# Side-chain replacements in a minibinder against a Paenibacillus MPN domain

Target, an MPN domain-containing protein from Paenibacillus: MIRISKQAYREMIAYCIQQQPHEACGFLSGYRGDSSVSDRIDRFIPVSNRSPRPENHFDMDPREVVSVLYQLETSGAILLGIAHSHPQAPPVPSGEDLLTAWHRTATHWIVSLQGSVPLAKVYRYAALDDGTVAWSGIPMIVED

Starting 73-residue minibinder: MSRRERGEEEELQRELKKGRKALRKAIERAARKEKEGAPDATIREAAANYLEAVDLLQEKRVAAFFATLAKVP

Backbone model:
Amino acid sequence: MIRISKQAYREMIAYCIQQQPHEACGFLSGYRGDSSVSDRIDRFIPVSNRSPRPENHFDMDPREVVSVLYQLETSGAILLGIAHSHPQAPPVPSGEDLLTAWHRTATHWIVSLQGSVPLAKVYRYAALDDGTVAWSGIPMIVED
Amino acid sequence: MSRRERGEEEELQRELKKGRKALRKAIERAARKEKEGAPDATIREAAANYLEAVDLLQEKRVAAFFATLAKVP
């Protein structure tokens, strides 16, 4: 189970809507608590999508990525999630999403705008011994 | 806490401190590559190295936690 503040959730959704018809992307951050149940996302940080085919692909700007990661490390915040949107697809990882998954302990958020109401799903990815990537859904709670 | 449990906790704290130092070095290297105007691929690799270090440190914390639980009768 992963927790997110209402403010971070709304900012993520709003940014995904604003970027249509392009895939939006960005980071979700928070602070580590004293126990595993106290980890909570309180910030969404948008990152420019530099994909040459941004309607159904995302490629985070690597310079912005470094800037964000540096800011998180130096402020004591932690990376808790990586988000992107599917403007015209369901909130399910694509094969390409799994091939570019490069952070195993972060949660992966997919916001689908295919329907009349945005639908976010959260996953954890795991690299298996045979080199494939498994994924599993994680329950989300929006709080505040 | 027993003497053995205290020694294990001290070893864990040394490993976590070493891991945090590695994280700092990795992100500083990535930032330097970015400031130097390195190619995108080089910057992506440096960021990926930082994230791998984050994953490894978190895996150490999780493994130590479960090892502690396995010792409880």

The site comprised a helical target surface from Pro62 to Thr74, nearby strand residues Phe27 and Leu79, and loops bearing Arg50, Asp59, Trp102, Arg104 and Thr105. The binder faced it with two helices. All structures, and all gains, losses and ties in binding, were computed rather than measured. Each variant was made from, and compared with, the best design up to that point, called the reference. All replacements were in the binder.

## p.Ile27Phe and p.Val54Leu

Where p.Ile27Phe and p.Val54Leu were made, predicted affinity fell sharply. In helix 1, Ile27 had packed against target Leu69, Tyr70 and Glu73, while Val54 in helix 2 had only grazed target His103. The variant could not be placed reliably. Added bulk may have disturbed the fit, but neither replacement could be singled out, and both were discarded.

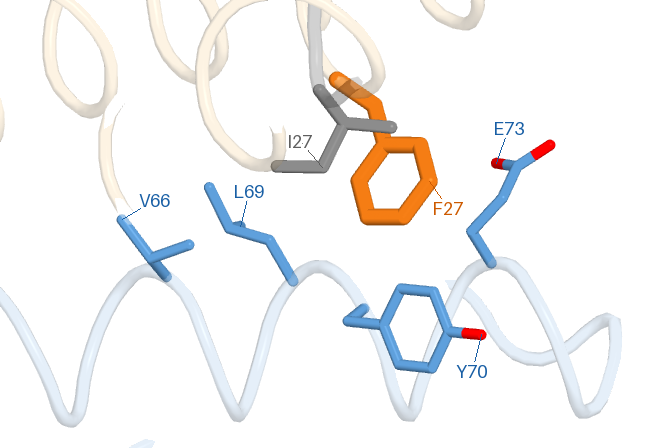
p.Ile27Phe near target Val66, Leu69, Tyr70 and Glu73, with the old side chain gray, the new one orange and target residues blue. These views use one predicted model apiece and draw its polar contacts as dashes; the discussion ignores those that don't recur across predictions.

## p.Ile27Leu

The short version for p.Ile27Leu was much worse predicted binding. Leucine retained the size and hydrophobicity of the isoleucine that had lain against target Leu69, Tyr70 and Glu73, yet no dependable binding arrangement emerged. The contacts did not explain so large an effect, and the reference stood.

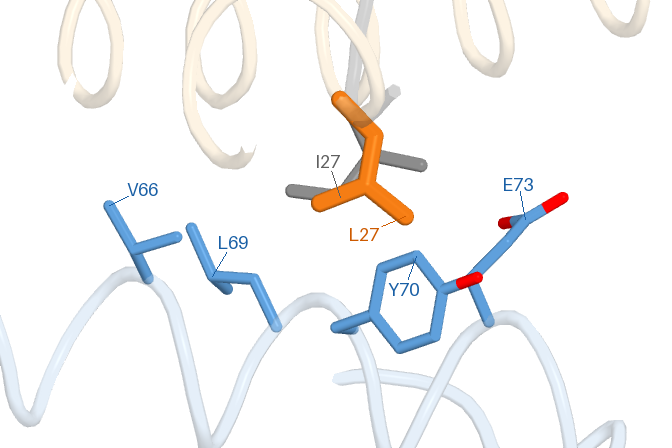
p.Ile27Leu near target Val66, Leu69, Tyr70 and Glu73.

## p.Leu51Tyr and p.Gln58Asp

Computed scoring of p.Leu51Tyr with p.Gln58Asp, both in helix 2, placed the pair far below the reference. Tyr51 preserved the packing against target Leu69, Trp102 and His103. Asp58 still touched target Thr105, adding a hydrogen bond to it and a salt bridge to target Arg32, while binder Glu52 lost its bridge to target Arg104. The cost of burying polar groups may have outweighed the new bonds. Neither replacement was kept.

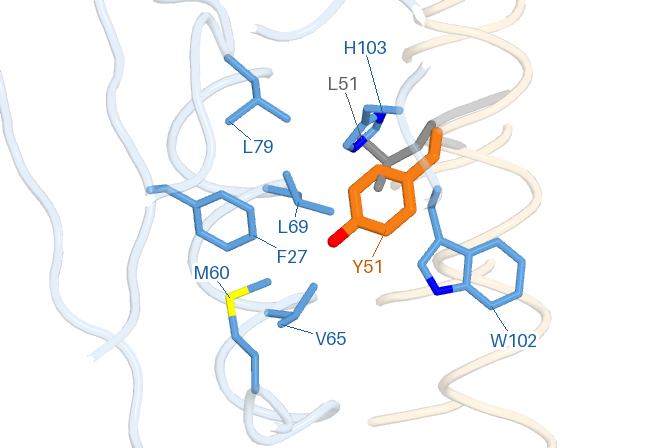
p.Leu51Tyr near target Phe27, Met60, Val65, Leu69, Leu79, Trp102 and His103.

## p.Asn49Ile

With p.Asn49Ile in helix 2, predicted affinity climbed. Neither side chain touched the target consistently, so the effect was presumably indirect, perhaps through a more stable binder fold. Binder Glu28 and Glu59 gained packing against target Tyr70 and Thr105, respectively, while binder Asp40 left target Pro62. This variant became the reference.

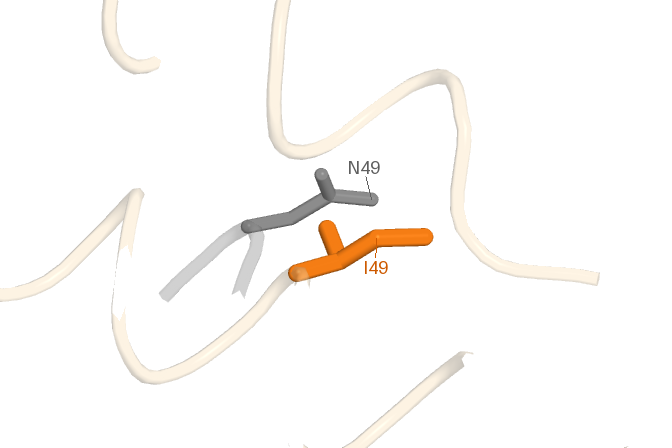
p.Asn49Ile, with no target residue close enough to be drawn.

## p.Ile27Leu

For p.Ile27Leu, now made alongside Ile49, the verdict was better predicted binding. Leu27 lay against target Leu69 and Tyr70, as Ile27 had, and binder Val54 gained contact with Leu69. Only position 49 distinguished this variant from the earlier leucine variant, suggesting that leucine's fit depended on the surrounding helices. Leu27 was carried forward.

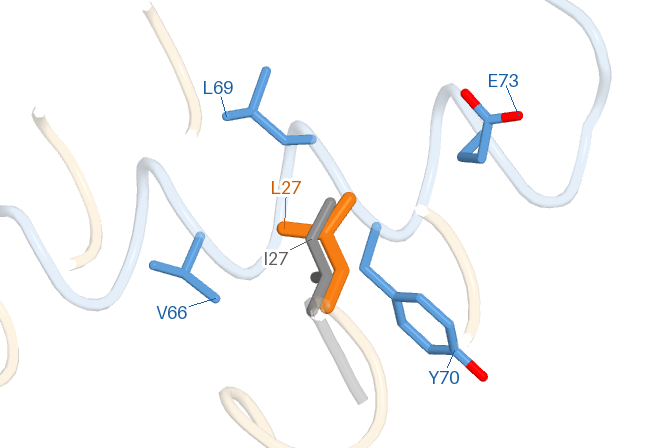
p.Ile27Leu near target Val66, Leu69, Tyr70 and Glu73.

## p.Asp40Glu

Scoring of p.Asp40Glu in helix 2 predicted binding level with the reference. The longer acid exchanged a salt bridge with target Arg63 for one with target Arg50. Other gains and losses apparently balanced: binder Arg24 formed a bridge to target Glu73, for example, while the backbone of binder Ala38 lost its hydrogen bond to Arg63. Asp40 was retained.

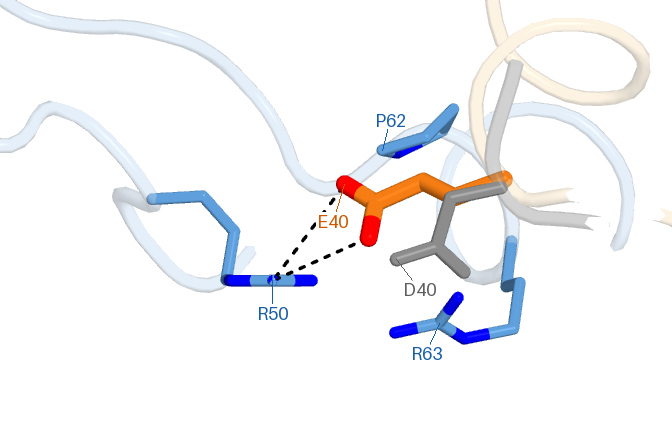
p.Asp40Glu near target Arg50, Pro62 and Arg63.

## p.Asp55Ser and p.Glu59Ser

Where p.Asp55Ser and p.Glu59Ser were introduced into helix 2, modelled affinity dropped steeply. Both acids had formed salt bridges with target Arg104, and Asp55 had also hydrogen-bonded to target His103, Thr105 and the loop backbone. The variant had no credible placement. Short, uncharged serines probably could not hold this loop, although the two positions were not tested separately. Both acids stayed.

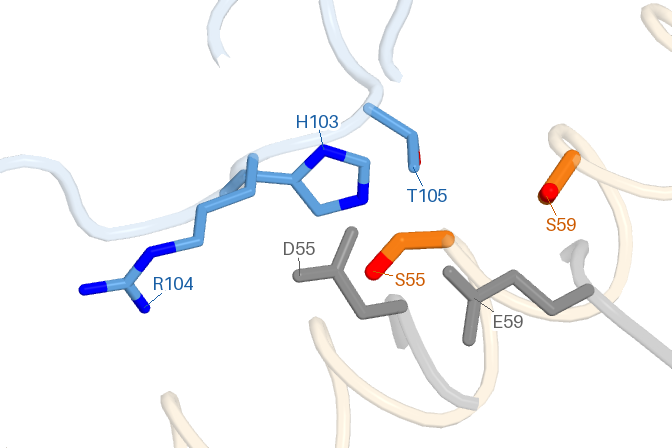
p.Asp55Ser and p.Glu59Ser near target His103, Arg104 and Thr105.

## p.Arg20Asn

In short, p.Arg20Asn in helix 1 was expected to leave binding unchanged. Arg20 had rested against target Glu73 without a salt bridge, and the shorter asparagine scarcely reached it. Binder Asp55 gained packing against target Thr105. The arginine contact appeared dispensable, but the replacement was not adopted.

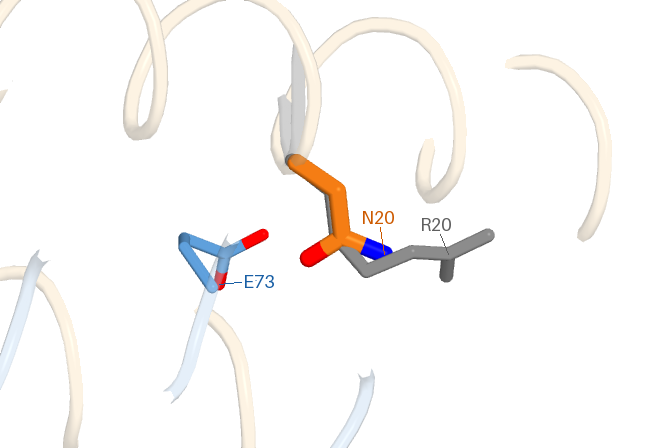
p.Arg20Asn near target Glu73.

## p.Glu34Asp

Computed scoring placed p.Glu34Asp, in helix 1, on a par with the reference. Aspartate maintained the packing against target Arg63 and added a salt bridge to it. Such bridges often yield little at a protein surface, where water competes for both charges, which may explain the tie. The reference was unchanged.

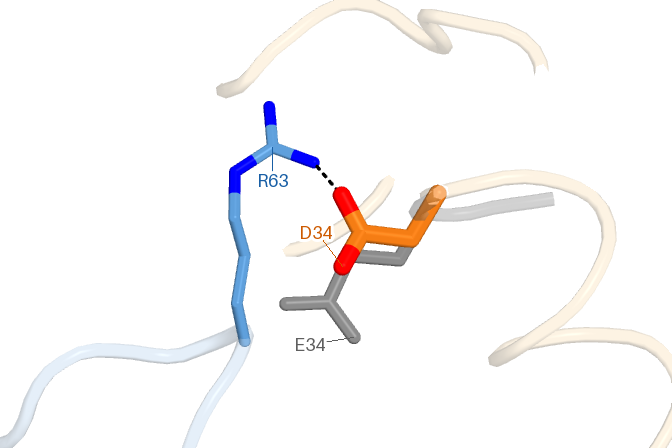
p.Glu34Asp near target Arg63.

## p.Leu27Met and p.Ala47Asp

When p.Leu27Met and p.Ala47Asp were combined, predicted affinity fell substantially. Leu27 had packed against target Leu69 and Tyr70, and Ala47 in helix 2 against target Pro62 and Val65. The variant's position on the target was unresolved. Forcing a charge against nonpolar residues was a plausible cause, though the flexible methionine could also have contributed. The pair was dropped.

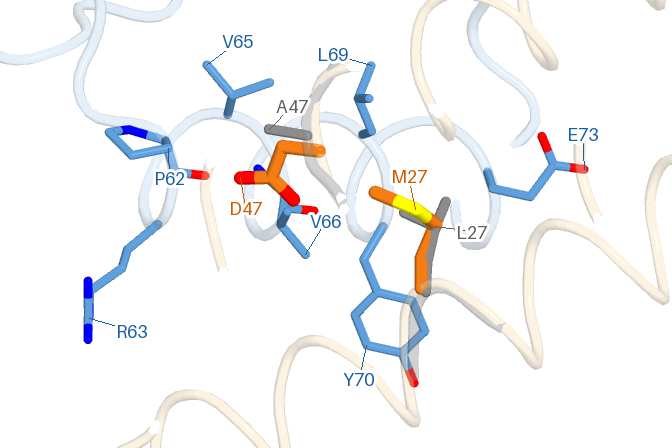
p.Leu27Met and p.Ala47Asp, overlaid on the reference pose, near target Pro62, Arg63, Val65, Val66, Leu69, Tyr70 and Glu73.

## p.Ala31Leu and p.Glu34Met

The short version for p.Ala31Leu with p.Glu34Met, both in helix 1, was a predicted gain in affinity. Whereas Ala31 had only brushed target Val66, Leu31 packed against Val66, Ser67 and Tyr70. Met34 kept the contact with target Arg63 and extended to Val66. Binder Glu28 gained a hydrogen bond to Tyr70, while binder Leu51 and Glu52 lost contacts with target His103 and Arg104, respectively. Broader hydrophobic coverage of the target helix probably explained the gain, which could be credited only to the pair. This variant became the reference.

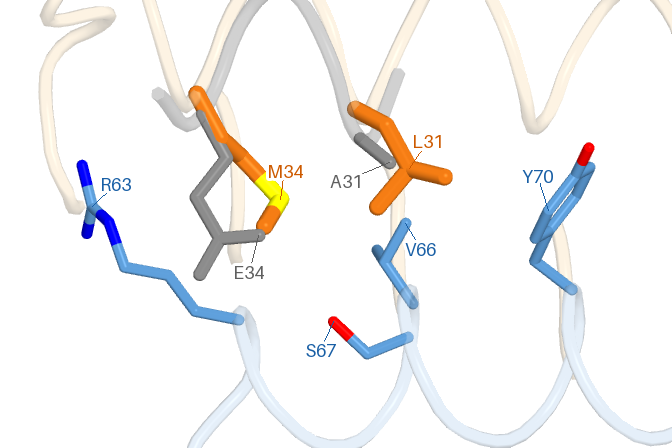
p.Ala31Leu and p.Glu34Met near target Arg63, Val66, Ser67 and Tyr70.

## p.Arg24Asn and p.Leu56Phe

Scoring of p.Arg24Asn with p.Leu56Phe predicted a tie with the reference. In helix 1, the packing of Arg24 against target Glu73 and Thr74 gave way to glancing contacts. In helix 2, Phe56 only skimmed target Arg104, as leucine had. Both positions seemed peripheral, and neither replacement was kept.

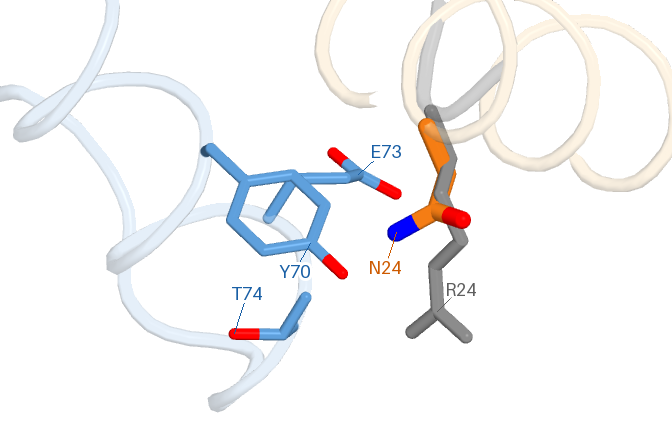
p.Arg24Asn near target Tyr70, Glu73 and Thr74.

## p.Leu56Ala

Where p.Leu56Ala was made, predicted affinity was preserved. Alanine gave up the marginal contact with target Arg104, consistent with a minor role for this helix 2 position. Binder Asp55 also lost its salt bridge to Arg104, and binder Glu59 its packing there, without evident cost. Leu56 remained.

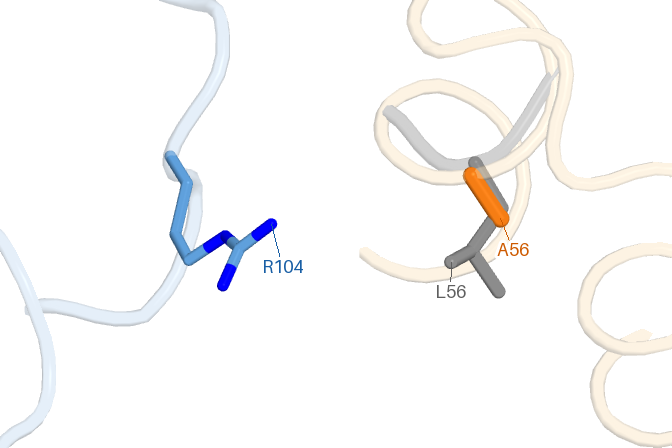
p.Leu56Ala near target Arg104.

## p.Glu28His and p.Leu31Val

For p.Glu28His with p.Leu31Val in helix 1, the verdict was no expected change in binding. His28 packed against target Tyr70 but lacked glutamate's hydrogen bond. The smaller Val31 kept Tyr70 and lost target Val66 and Ser67. Binder Leu51 and Glu52 regained their contacts with target His103 and Arg104, possibly compensating. The pair was not adopted.

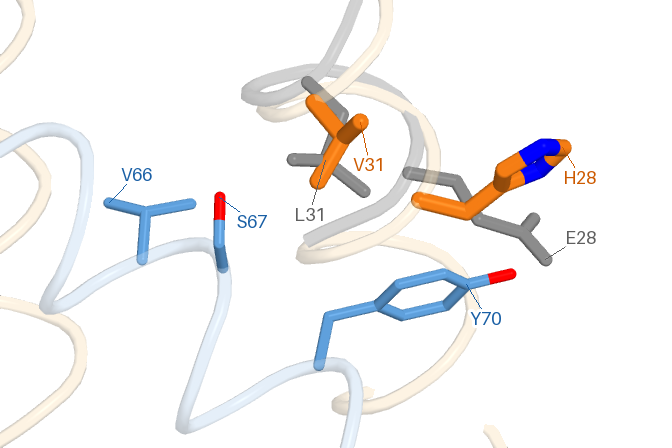
p.Glu28His and p.Leu31Val near target Val66, Ser67 and Tyr70.

## p.Glu52Lys

Computed scoring of p.Glu52Lys in helix 2 placed it level with the reference. Glu52 had no persistent target contact in this background, and lysine only grazed target Trp102, which probably explained why charge reversal was tolerated. Binder Asp55 lost its salt bridge to target Arg104. Glu52 was retained.

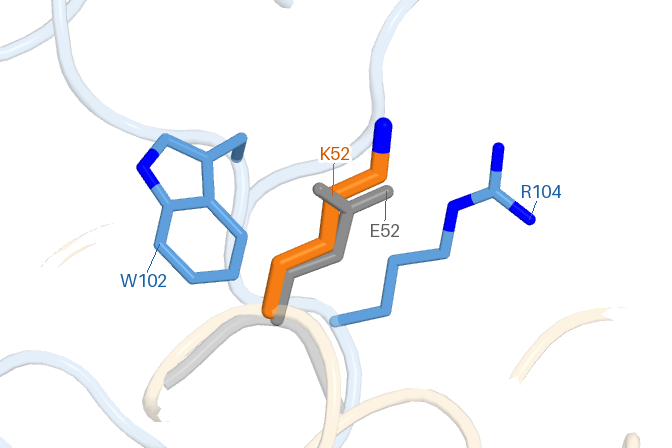
p.Glu52Lys near target Trp102 and Arg104.

## p.Leu51Met

With p.Leu51Met in helix 2, modelled affinity held steady. Methionine kept leucine's contacts with target Phe27, Val65 and Leu69 and also reached target Leu79 and Trp102, while binder Glu59 lost packing against target Arg104. Immobilizing a more flexible side chain may have offset the wider reach. Leu51 stayed.

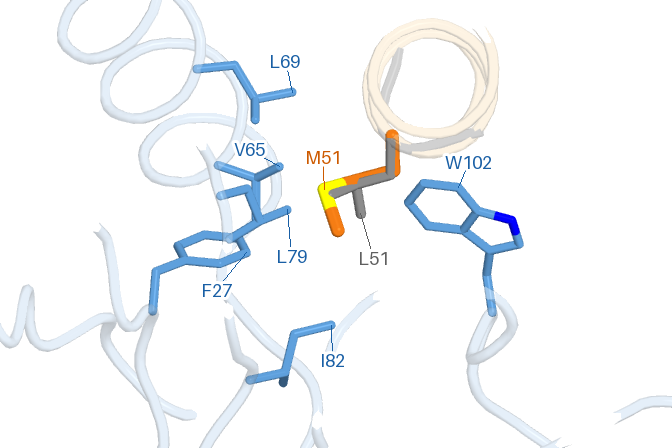
p.Leu51Met near target Phe27, Val65, Leu69, Leu79, Ile82 and Trp102.

## The final design

The best design carried p.Ile27Leu, p.Ala31Leu, p.Glu34Met and p.Asn49Ile. It was predicted to bind far better than the starting design, with a confidently modelled interface.

Final sequence: MSRRERGEEEELQRELKKGRKALRKALERALRKMKEGAPDATIREAAAIYLEAVDLLQEKRVAAFFATLAKVP

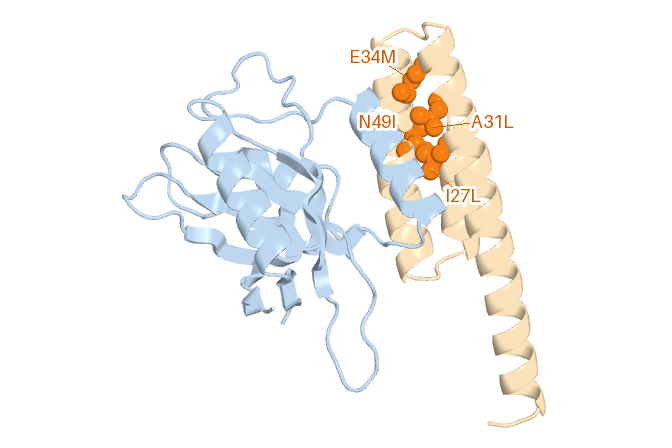
The final complex, with the target pale blue, the binder pale orange and side chains that differ from the start as orange spheres.

## What the predictions favored at this site

The predictions favored aliphatic coverage of target Val66, Leu69 and Tyr70, supplied by binder Leu27, Val54 and the Leu31–Met34 pair. Leucine at position 27 was favored only with Ile49, which lay outside the interface. Binder Ala47 fitted against target Pro62 and Val65, and either leucine or methionine at position 51 suited the patch around target Phe27.

Polar contacts flanked this core. Binder Asp55 and Glu59 faced the target's Arg104–Thr105 loop and were best left acidic, although the Asp55 salt bridge itself appeared dispensable. An acid at binder position 40 paired with target Arg63 or Arg50, and binder Arg44, never varied, paired with target Asp59. Binder positions 20, 24, 28, 52 and 56 tolerated the replacements tried.

The predictions argued against removing both loop-facing acids together. Aromatic residues at binder positions 27 and 51 and aspartate at 47 or 58 also warranted caution, though each was tested only within a pair. Additional contacts or salt bridges did not by themselves ensure better predicted binding.